The starting design is a nanobody of 113 residues, paired with a bacterial WYL domain-containing protein. It has no well-defined way of sitting on this target. Every structure and outcome here comes from prediction, and none has been measured in an experiment.

Target: MDRDIRRAIANKRLIELLYESKRRVAEPHDYGIQKGAAKLLVYQVGGESSSRIPGWKHLDVAKIERLVVLDQAFRGSRGAAHRHHKSWDVLFARVE

Starting nanobody: EVQLVESGGGVVQPGGSLRLSCVASRINFGTTLFAWYRQTPGNQRDWLATIYNDGYTTYADSVKGRFTVSRDNAKNTVYLQMNSLRPEDTALYYCRDLQYSYWGQGTLVTVSS

Residues are numbered sequentially along each chain, without an antibody numbering scheme. Each step makes one or more swaps in the nanobody and compares the result with the reference, the best design so far.

## Step 1: Position 52

Q: Tyr52 lies in CDR2, with no contacts we can trust while the pose is unsettled. Is the Y52H variant a stronger binder?

A: No, it is predicted to be weaker, and the starting design remains the reference. With a smaller, more polar ring the pose is still uncertain, so contacts cannot tell us why.

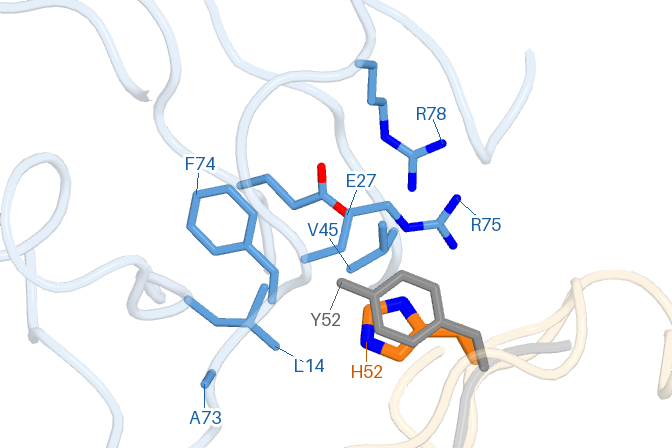
Y52H near target Glu27 and Phe74, with the old side chain gray, the new one orange and target residues blue. Here and below, any dashes link polar atoms that lie close in one sampled model; the text follows the consensus of the predictions, so the two can differ.

## Step 2: Position 35

Q: Ala35, in CDR1, likewise has no reliable partner. Where does A35T land relative to the reference?

A: Above it in predicted binding, so we keep the swap. A pose now emerges, with Thr35 grazing the target's Gln72. Threonine adds a little bulk and a hydroxyl, which may suit this polar neighbour, though so light a touch hardly explains the gain.

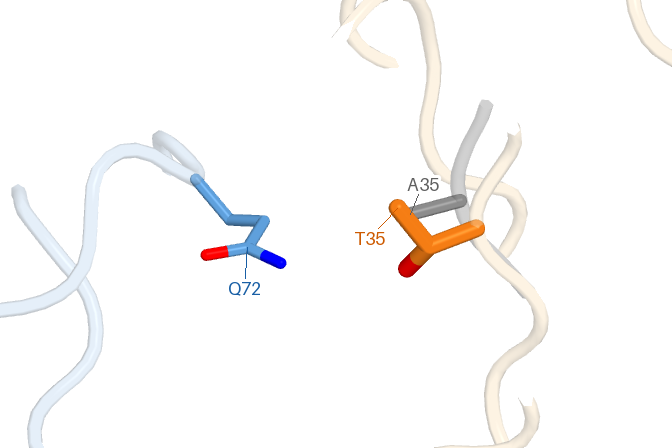
A35T beside target Gln72.

## Step 3: Position 52

Q: In the new reference, Tyr52 hydrogen-bonds to Glu27 on a target strand. Could you say whether Y52W is a favourable change?

A: Yes, it is predicted to be favourable, and it joins the reference. Trp52 keeps a hydrogen bond to Glu27 and also rests against the target's Phe74. The indole offers both an NH donor and a broad face, and the added aromatic packing is the likely benefit.

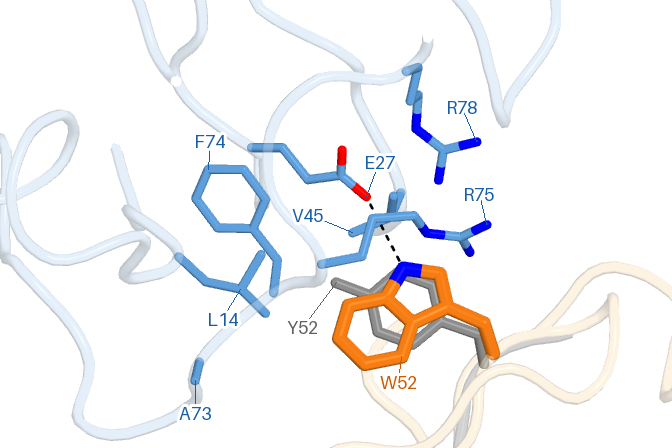
Y52W with target Glu27 and Phe74.

## Step 4: Position 101

Q: Ser101, in CDR3, only brushes the target's Arg23. Is binding preserved, improved or reduced following S101Y?

A: Preserved, in the prediction, and Ser101 stays. The tyrosine does lie against Arg23, as aromatic rings often do with arginine, but a new contact need not bring a net gain.

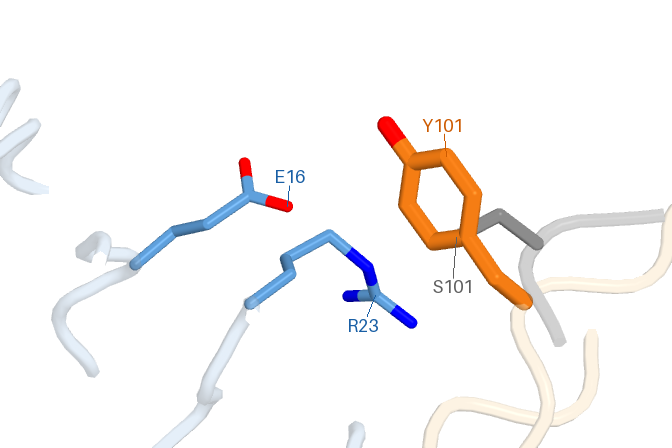
S101Y near target Glu16 and Arg23.

## Step 5: Position 52

Q: Trp52 touches both Glu27 and Phe74 of the target. Does W52F gain or lose affinity?

A: Neither; predicted affinity is conserved, and the reference keeps tryptophan. Phenylalanine cannot make the hydrogen bond to Glu27, but it still packs against Phe74. Since tyrosine has the bond without the packing and fares worse than tryptophan, we can infer that the packing matters more.

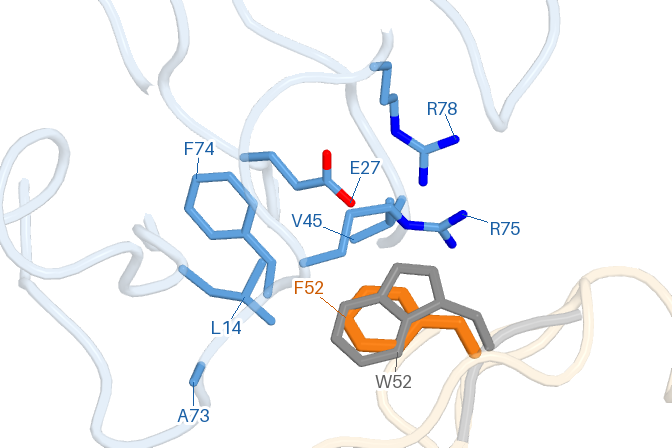
W52F with target Glu27 and Phe74.

## Step 6: Positions 31, 32 and 98

Q: In CDR1, Thr31 skims the target's Pro54 and Thr32 has no lasting contact. In CDR3, Leu98 loosely touches target Leu14, Arg23, Val25, Gly46, Gly47 and Gln72. Judge T31S+T32V+L98S: does binding drop?

A: No, predicted binding climbs sharply, and all three swaps enter the reference. Ser31 grazes target Ile53 and Pro54, and Val32 finds no steady partner. Ser98 hydrogen-bonds to the backbone of target Val45, while its own backbone bonds to that of Gly47. A small polar residue may let CDR3 settle against the target's main chain, but this step alone cannot divide the credit.

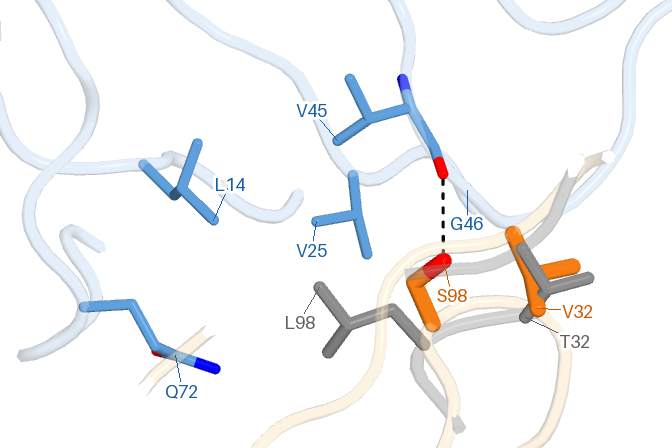
L98S and T32V, with target Val45, Gly46 and Gln72 among the residues drawn.

## Step 7: Position 58

Q: Thr58, in CDR2, hydrogen-bonds to the backbone of target Ala73 and packs against Ala73 and Phe74. Is T58L a stronger binder?

A: No, it is predicted to be far weaker, and we keep threonine. The variant no longer settles into a dependable pose. Leucine has no hydroxyl for the backbone bond, and its extra bulk may crowd the target loop.

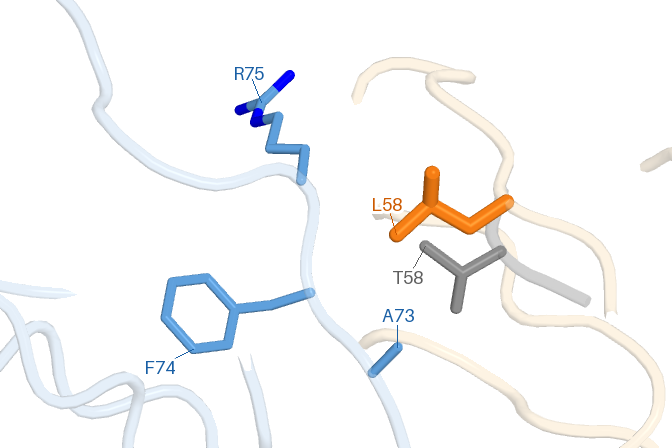
T58L beside target Ala73, Phe74 and Arg75.

## Step 8: Positions 52, 98 and 99

Q: Trp52 meets target Glu27 and Phe74, Ser98 holds the backbone of Val45 and Gly47, and the backbone of Gln99 bonds to Arg23. Where does W52Y+S98L+Q99R land?

A: Far below the reference in predicted binding, so none of these swaps is kept. Tyr52 retains the Glu27 bond but loses the Phe74 packing. Leu98 gives up both of serine's bonds for a backbone bond to Arg23. Arg99 keeps the backbone bond that glutamine made. The losses at 52 and 98 are plausible causes, though we cannot separate the three swaps here.

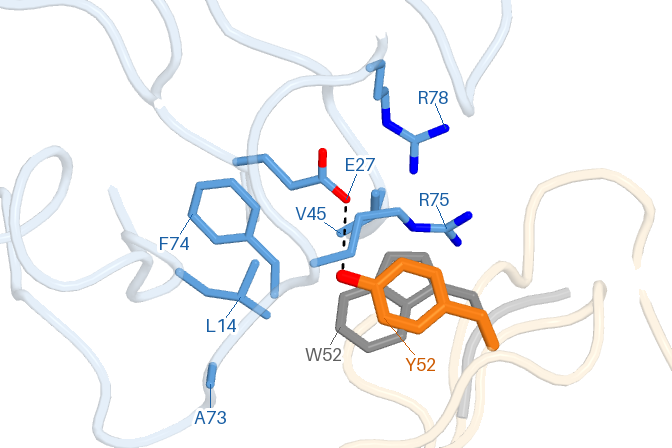
W52Y with target Glu27 and Phe74.

## Step 9: Position 35

Q: Thr35 now sits firmly against the target's Gln72. Would you call T35V a favourable change?

A: No, it is predicted to be strongly unfavourable, and Thr35 stays. Valine still packs against Gln72, so the contacts do not explain the loss. The two side chains have nearly the same shape, and alanine also does worse than threonine, which suggests that the hydroxyl matters.

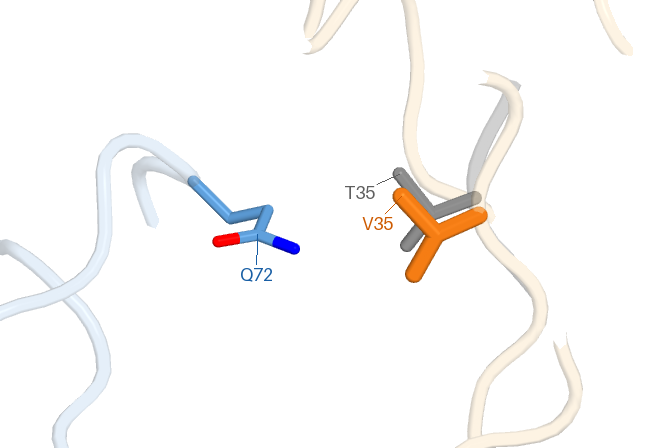
T35V beside target Gln72.

## Step 10: Position 31

Q: Ser31 makes only glancing contact with target Ile53 and Pro54. Is binding preserved, improved or reduced following S31L?

A: Predicted binding is preserved, and the reference is unchanged. Leu31 packs against Pro54, a reasonable nonpolar pairing that brings no clear benefit. This position probably lies at the tolerant rim of the interface.

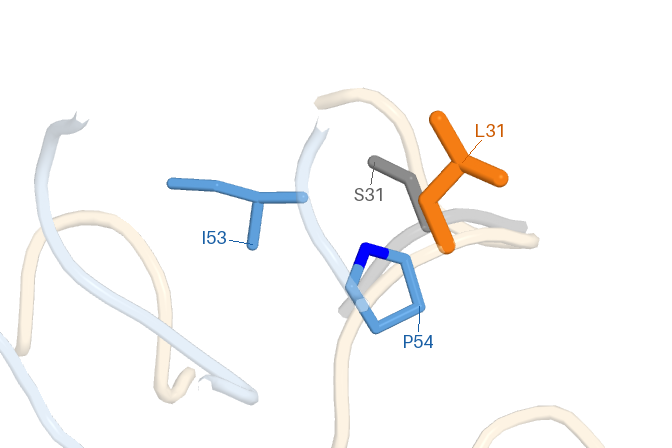
S31L near target Ile53 and Pro54.

## Step 11: Position 98

Q: Ser98 bonds to the target backbone at Val45 and Gly47. Does S98L, on its own, gain or lose affinity?

A: It loses predicted affinity, so serine stays. Both bonds give way to one between the Leu98 backbone and target Arg23, and the nanobody's Arg96 now lies near Arg23, bringing two positive charges together. Leucine probably shifts CDR3 out of place. This isolates Ser98 as a contributor to the gain in step 6, without showing that it supplies all of it.

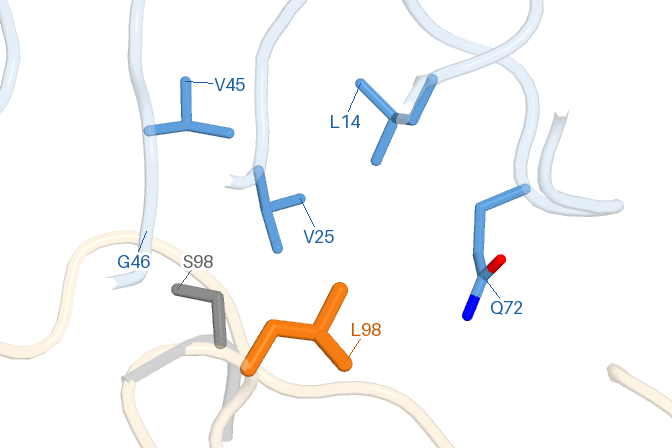
S98L near target Val25, Val45 and Gly46.

## Step 12: Positions 54, 56 and 101

Q: In CDR2, Asp54 forms a salt bridge with the target's Arg75, and Tyr56 lies against that same arginine. Ser101 brushes target Arg23. Judge D54E+Y56D+S101D: does binding drop?

A: Yes, predicted binding drops steeply, and the reference stands. The longer Glu54 pairs with target Arg78 instead of Arg75. Asp56 still contacts Arg75, and Asp101 only skims Arg23. Disturbing the arrangement around Arg75 may be the cost, though no single swap can be blamed. Adding acids near arginines evidently does not guarantee a gain.

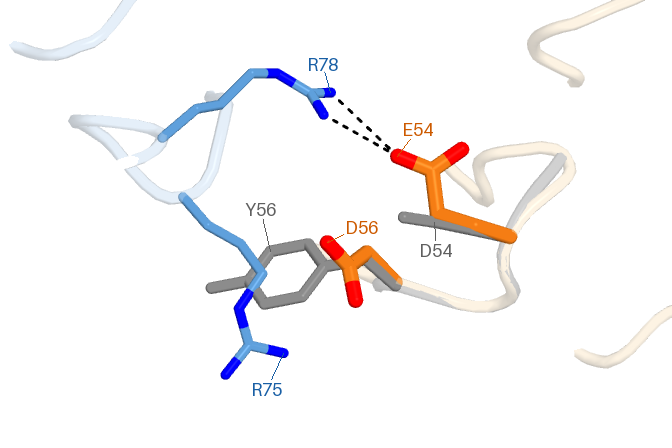
D54E and Y56D with target Arg75 and Arg78.

## Step 13: Position 54

Q: Asp54 pairs its negative charge with the target's Arg75. Is D54N a stronger binder?

A: No, it is predicted to be much weaker, and Asp54 stays. The pose becomes uncertain. Asparagine is almost the same size as aspartate but has no charge, so the salt bridge is very likely an anchor for this interface.

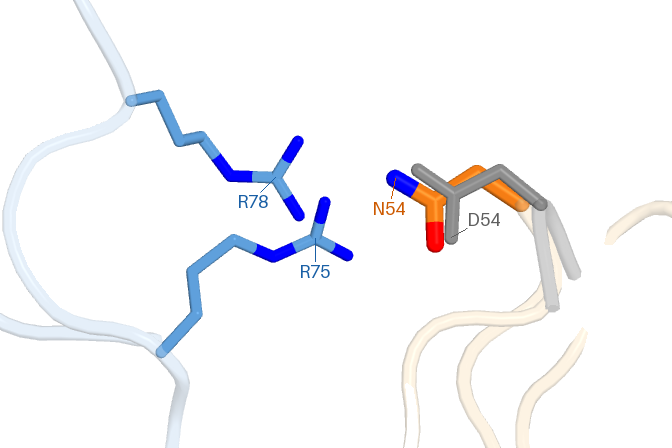
D54N, laid onto the reference's pose, near target Arg75 and Arg78.

## Step 14: Position 56

Q: Tyr56 rests against the target's Arg75. Where does Y56F land relative to the reference?

A: Far below it in predicted binding, so we keep tyrosine. Phe56 still packs against Arg75, and the contacts offer no explanation. Only the hydroxyl is gone, which suggests that a polar group is valuable beside this charged residue, even though no hydrogen bond is seen from it.

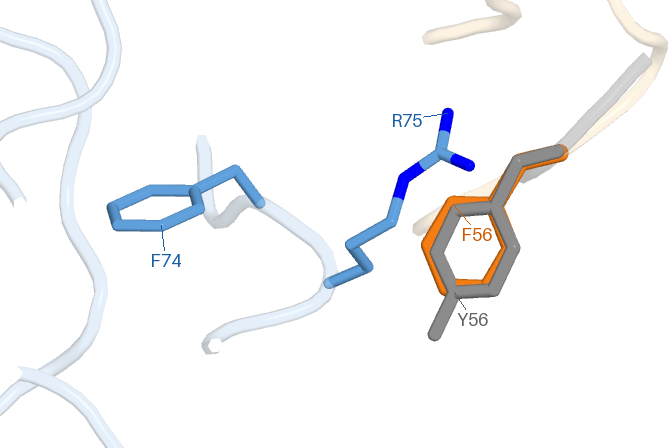
Y56F beside target Phe74 and Arg75.

## Step 15: Positions 31, 52 and 98

Q: Ser31 grazes target Ile53 and Pro54, Trp52 meets Glu27 and Phe74, and Ser98 bonds to the backbone of Val45 and Gly47. Could you say whether S31W+W52Y+S98N is favourable?

A: It is predicted to be very unfavourable, and the reference stands. Trp31 has no steady partner, and Tyr52 keeps only the Glu27 bond. Asn98 trades serine's bonds for one to target Gln72 and a backbone bond to Arg23. Elsewhere, the nanobody's Trp47 loses its packing on Ala73, and Thr58 its packing on Phe74. Together, the swaps seem to loosen the hold on that target loop.

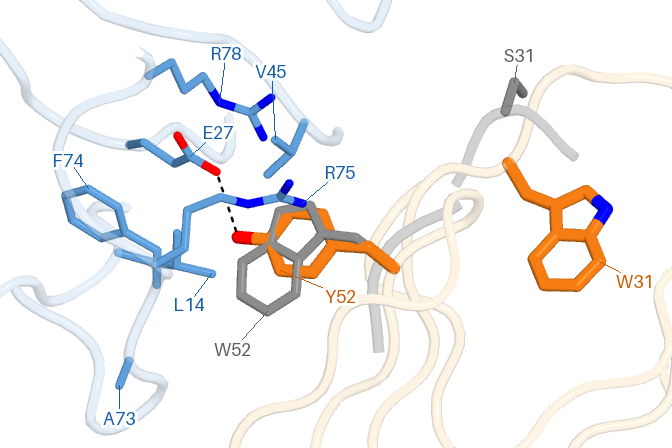
W52Y and S31W, with target Glu27, Ala73 and Phe74 among the residues drawn.

## Step 16: Positions 56, 98 and 100

Q: Tyr56 lies against target Arg75, Ser98 holds the backbone of Val45 and Gly47, and Tyr100 in CDR3 lightly touches Arg23. Is binding preserved, improved or reduced following Y56L+S98G+Y100T?

A: Greatly reduced, in the prediction, and nothing is carried forward. No trustworthy pose remains. The swaps remove two aromatic rings and the serine hydroxyl, and glycine may make CDR3 more flexible, but we cannot tell which change costs most.

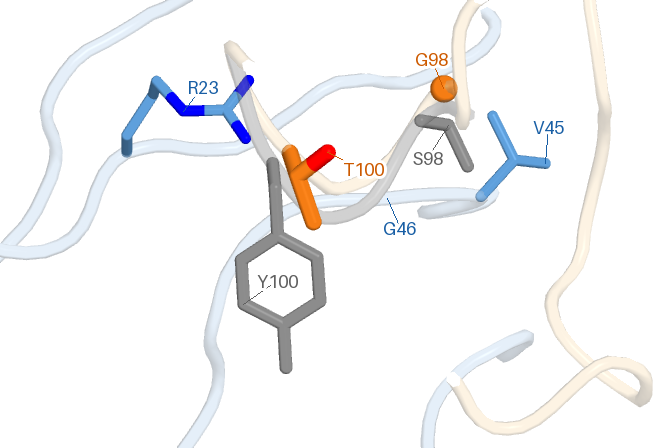
S98G and Y100T, laid onto the reference's pose, near target Arg23, Val45 and Gly46.

## Step 17: Position 56

Q: Tyr56 packs against the target's Arg75, which also pairs with the nanobody's Asp54. Does Y56D alone gain or lose affinity?

A: It loses predicted affinity, and Tyr56 stays. Asp56 contacts Arg75 and forms a salt bridge with it, but Asp54 loses its own. The new acid apparently displaces the existing pairing while giving up the ring. The loss is milder than with phenylalanine, which fits a preference for some polarity here.

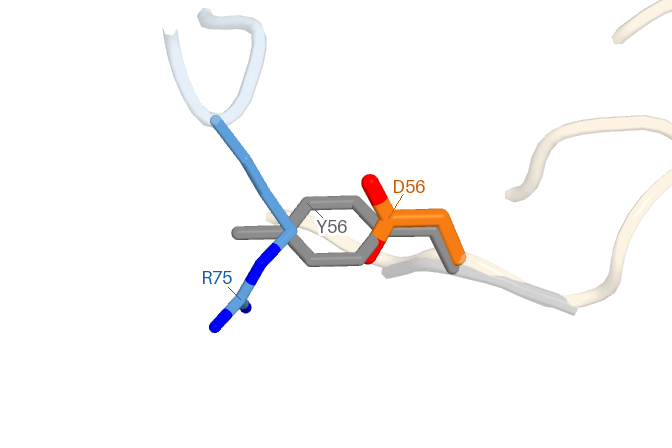
Y56D beside target Arg75.

## What the target wants

The best design overall is the reference from step 6, carrying T31S+T32V+A35T+Y52W+L98S. It is predicted to bind far better than the starting design, and its modelled interface is well defined.

Final nanobody: EVQLVESGGGVVQPGGSLRLSCVASRINFGSVLFTWYRQTPGNQRDWLATIWNDGYTTYADSVKGRFTVSRDNAKNTVYLQMNSLRPEDTALYYCRDSQYSYWGQGTLVTVSS

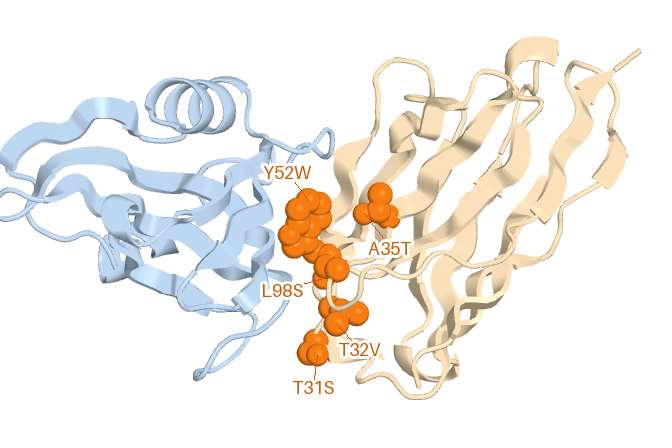
The final complex, with the target pale blue, the nanobody pale orange and the side chains that differ from the start as orange spheres.

The predictions favour a close hold on the target loop from Asp71 to Arg75. In CDR2, that means Asp54 for the salt bridge to Arg75, Tyr56 alongside it, Thr58 bonded to the Ala73 backbone, and tryptophan or phenylalanine at 52 to pack against Phe74. Thr35 is preferred beside target Gln72. Framework residues help too, though no step tests them: Tyr37 bonds to Gln72, and Trp47 covers Asp71, Gln72 and Ala73.

At the neighbouring strands, the predictions favour the small, polar Ser98, bonded to the target backbone at Val45 and the adjoining Gly47. The nanobody's Leu33 also packs against Val45, and its Gln99 backbone bonds to Arg23. Extra packing from positions 31 or 101 brings no clear predicted gain.

The swaps to avoid, by these predictions, are those that remove the charge at 54, put a competing acid at 56, or replace the hydroxyl-bearing residues at 35, 56, 58 and 98 with nonpolar ones, even where the shape is nearly the same.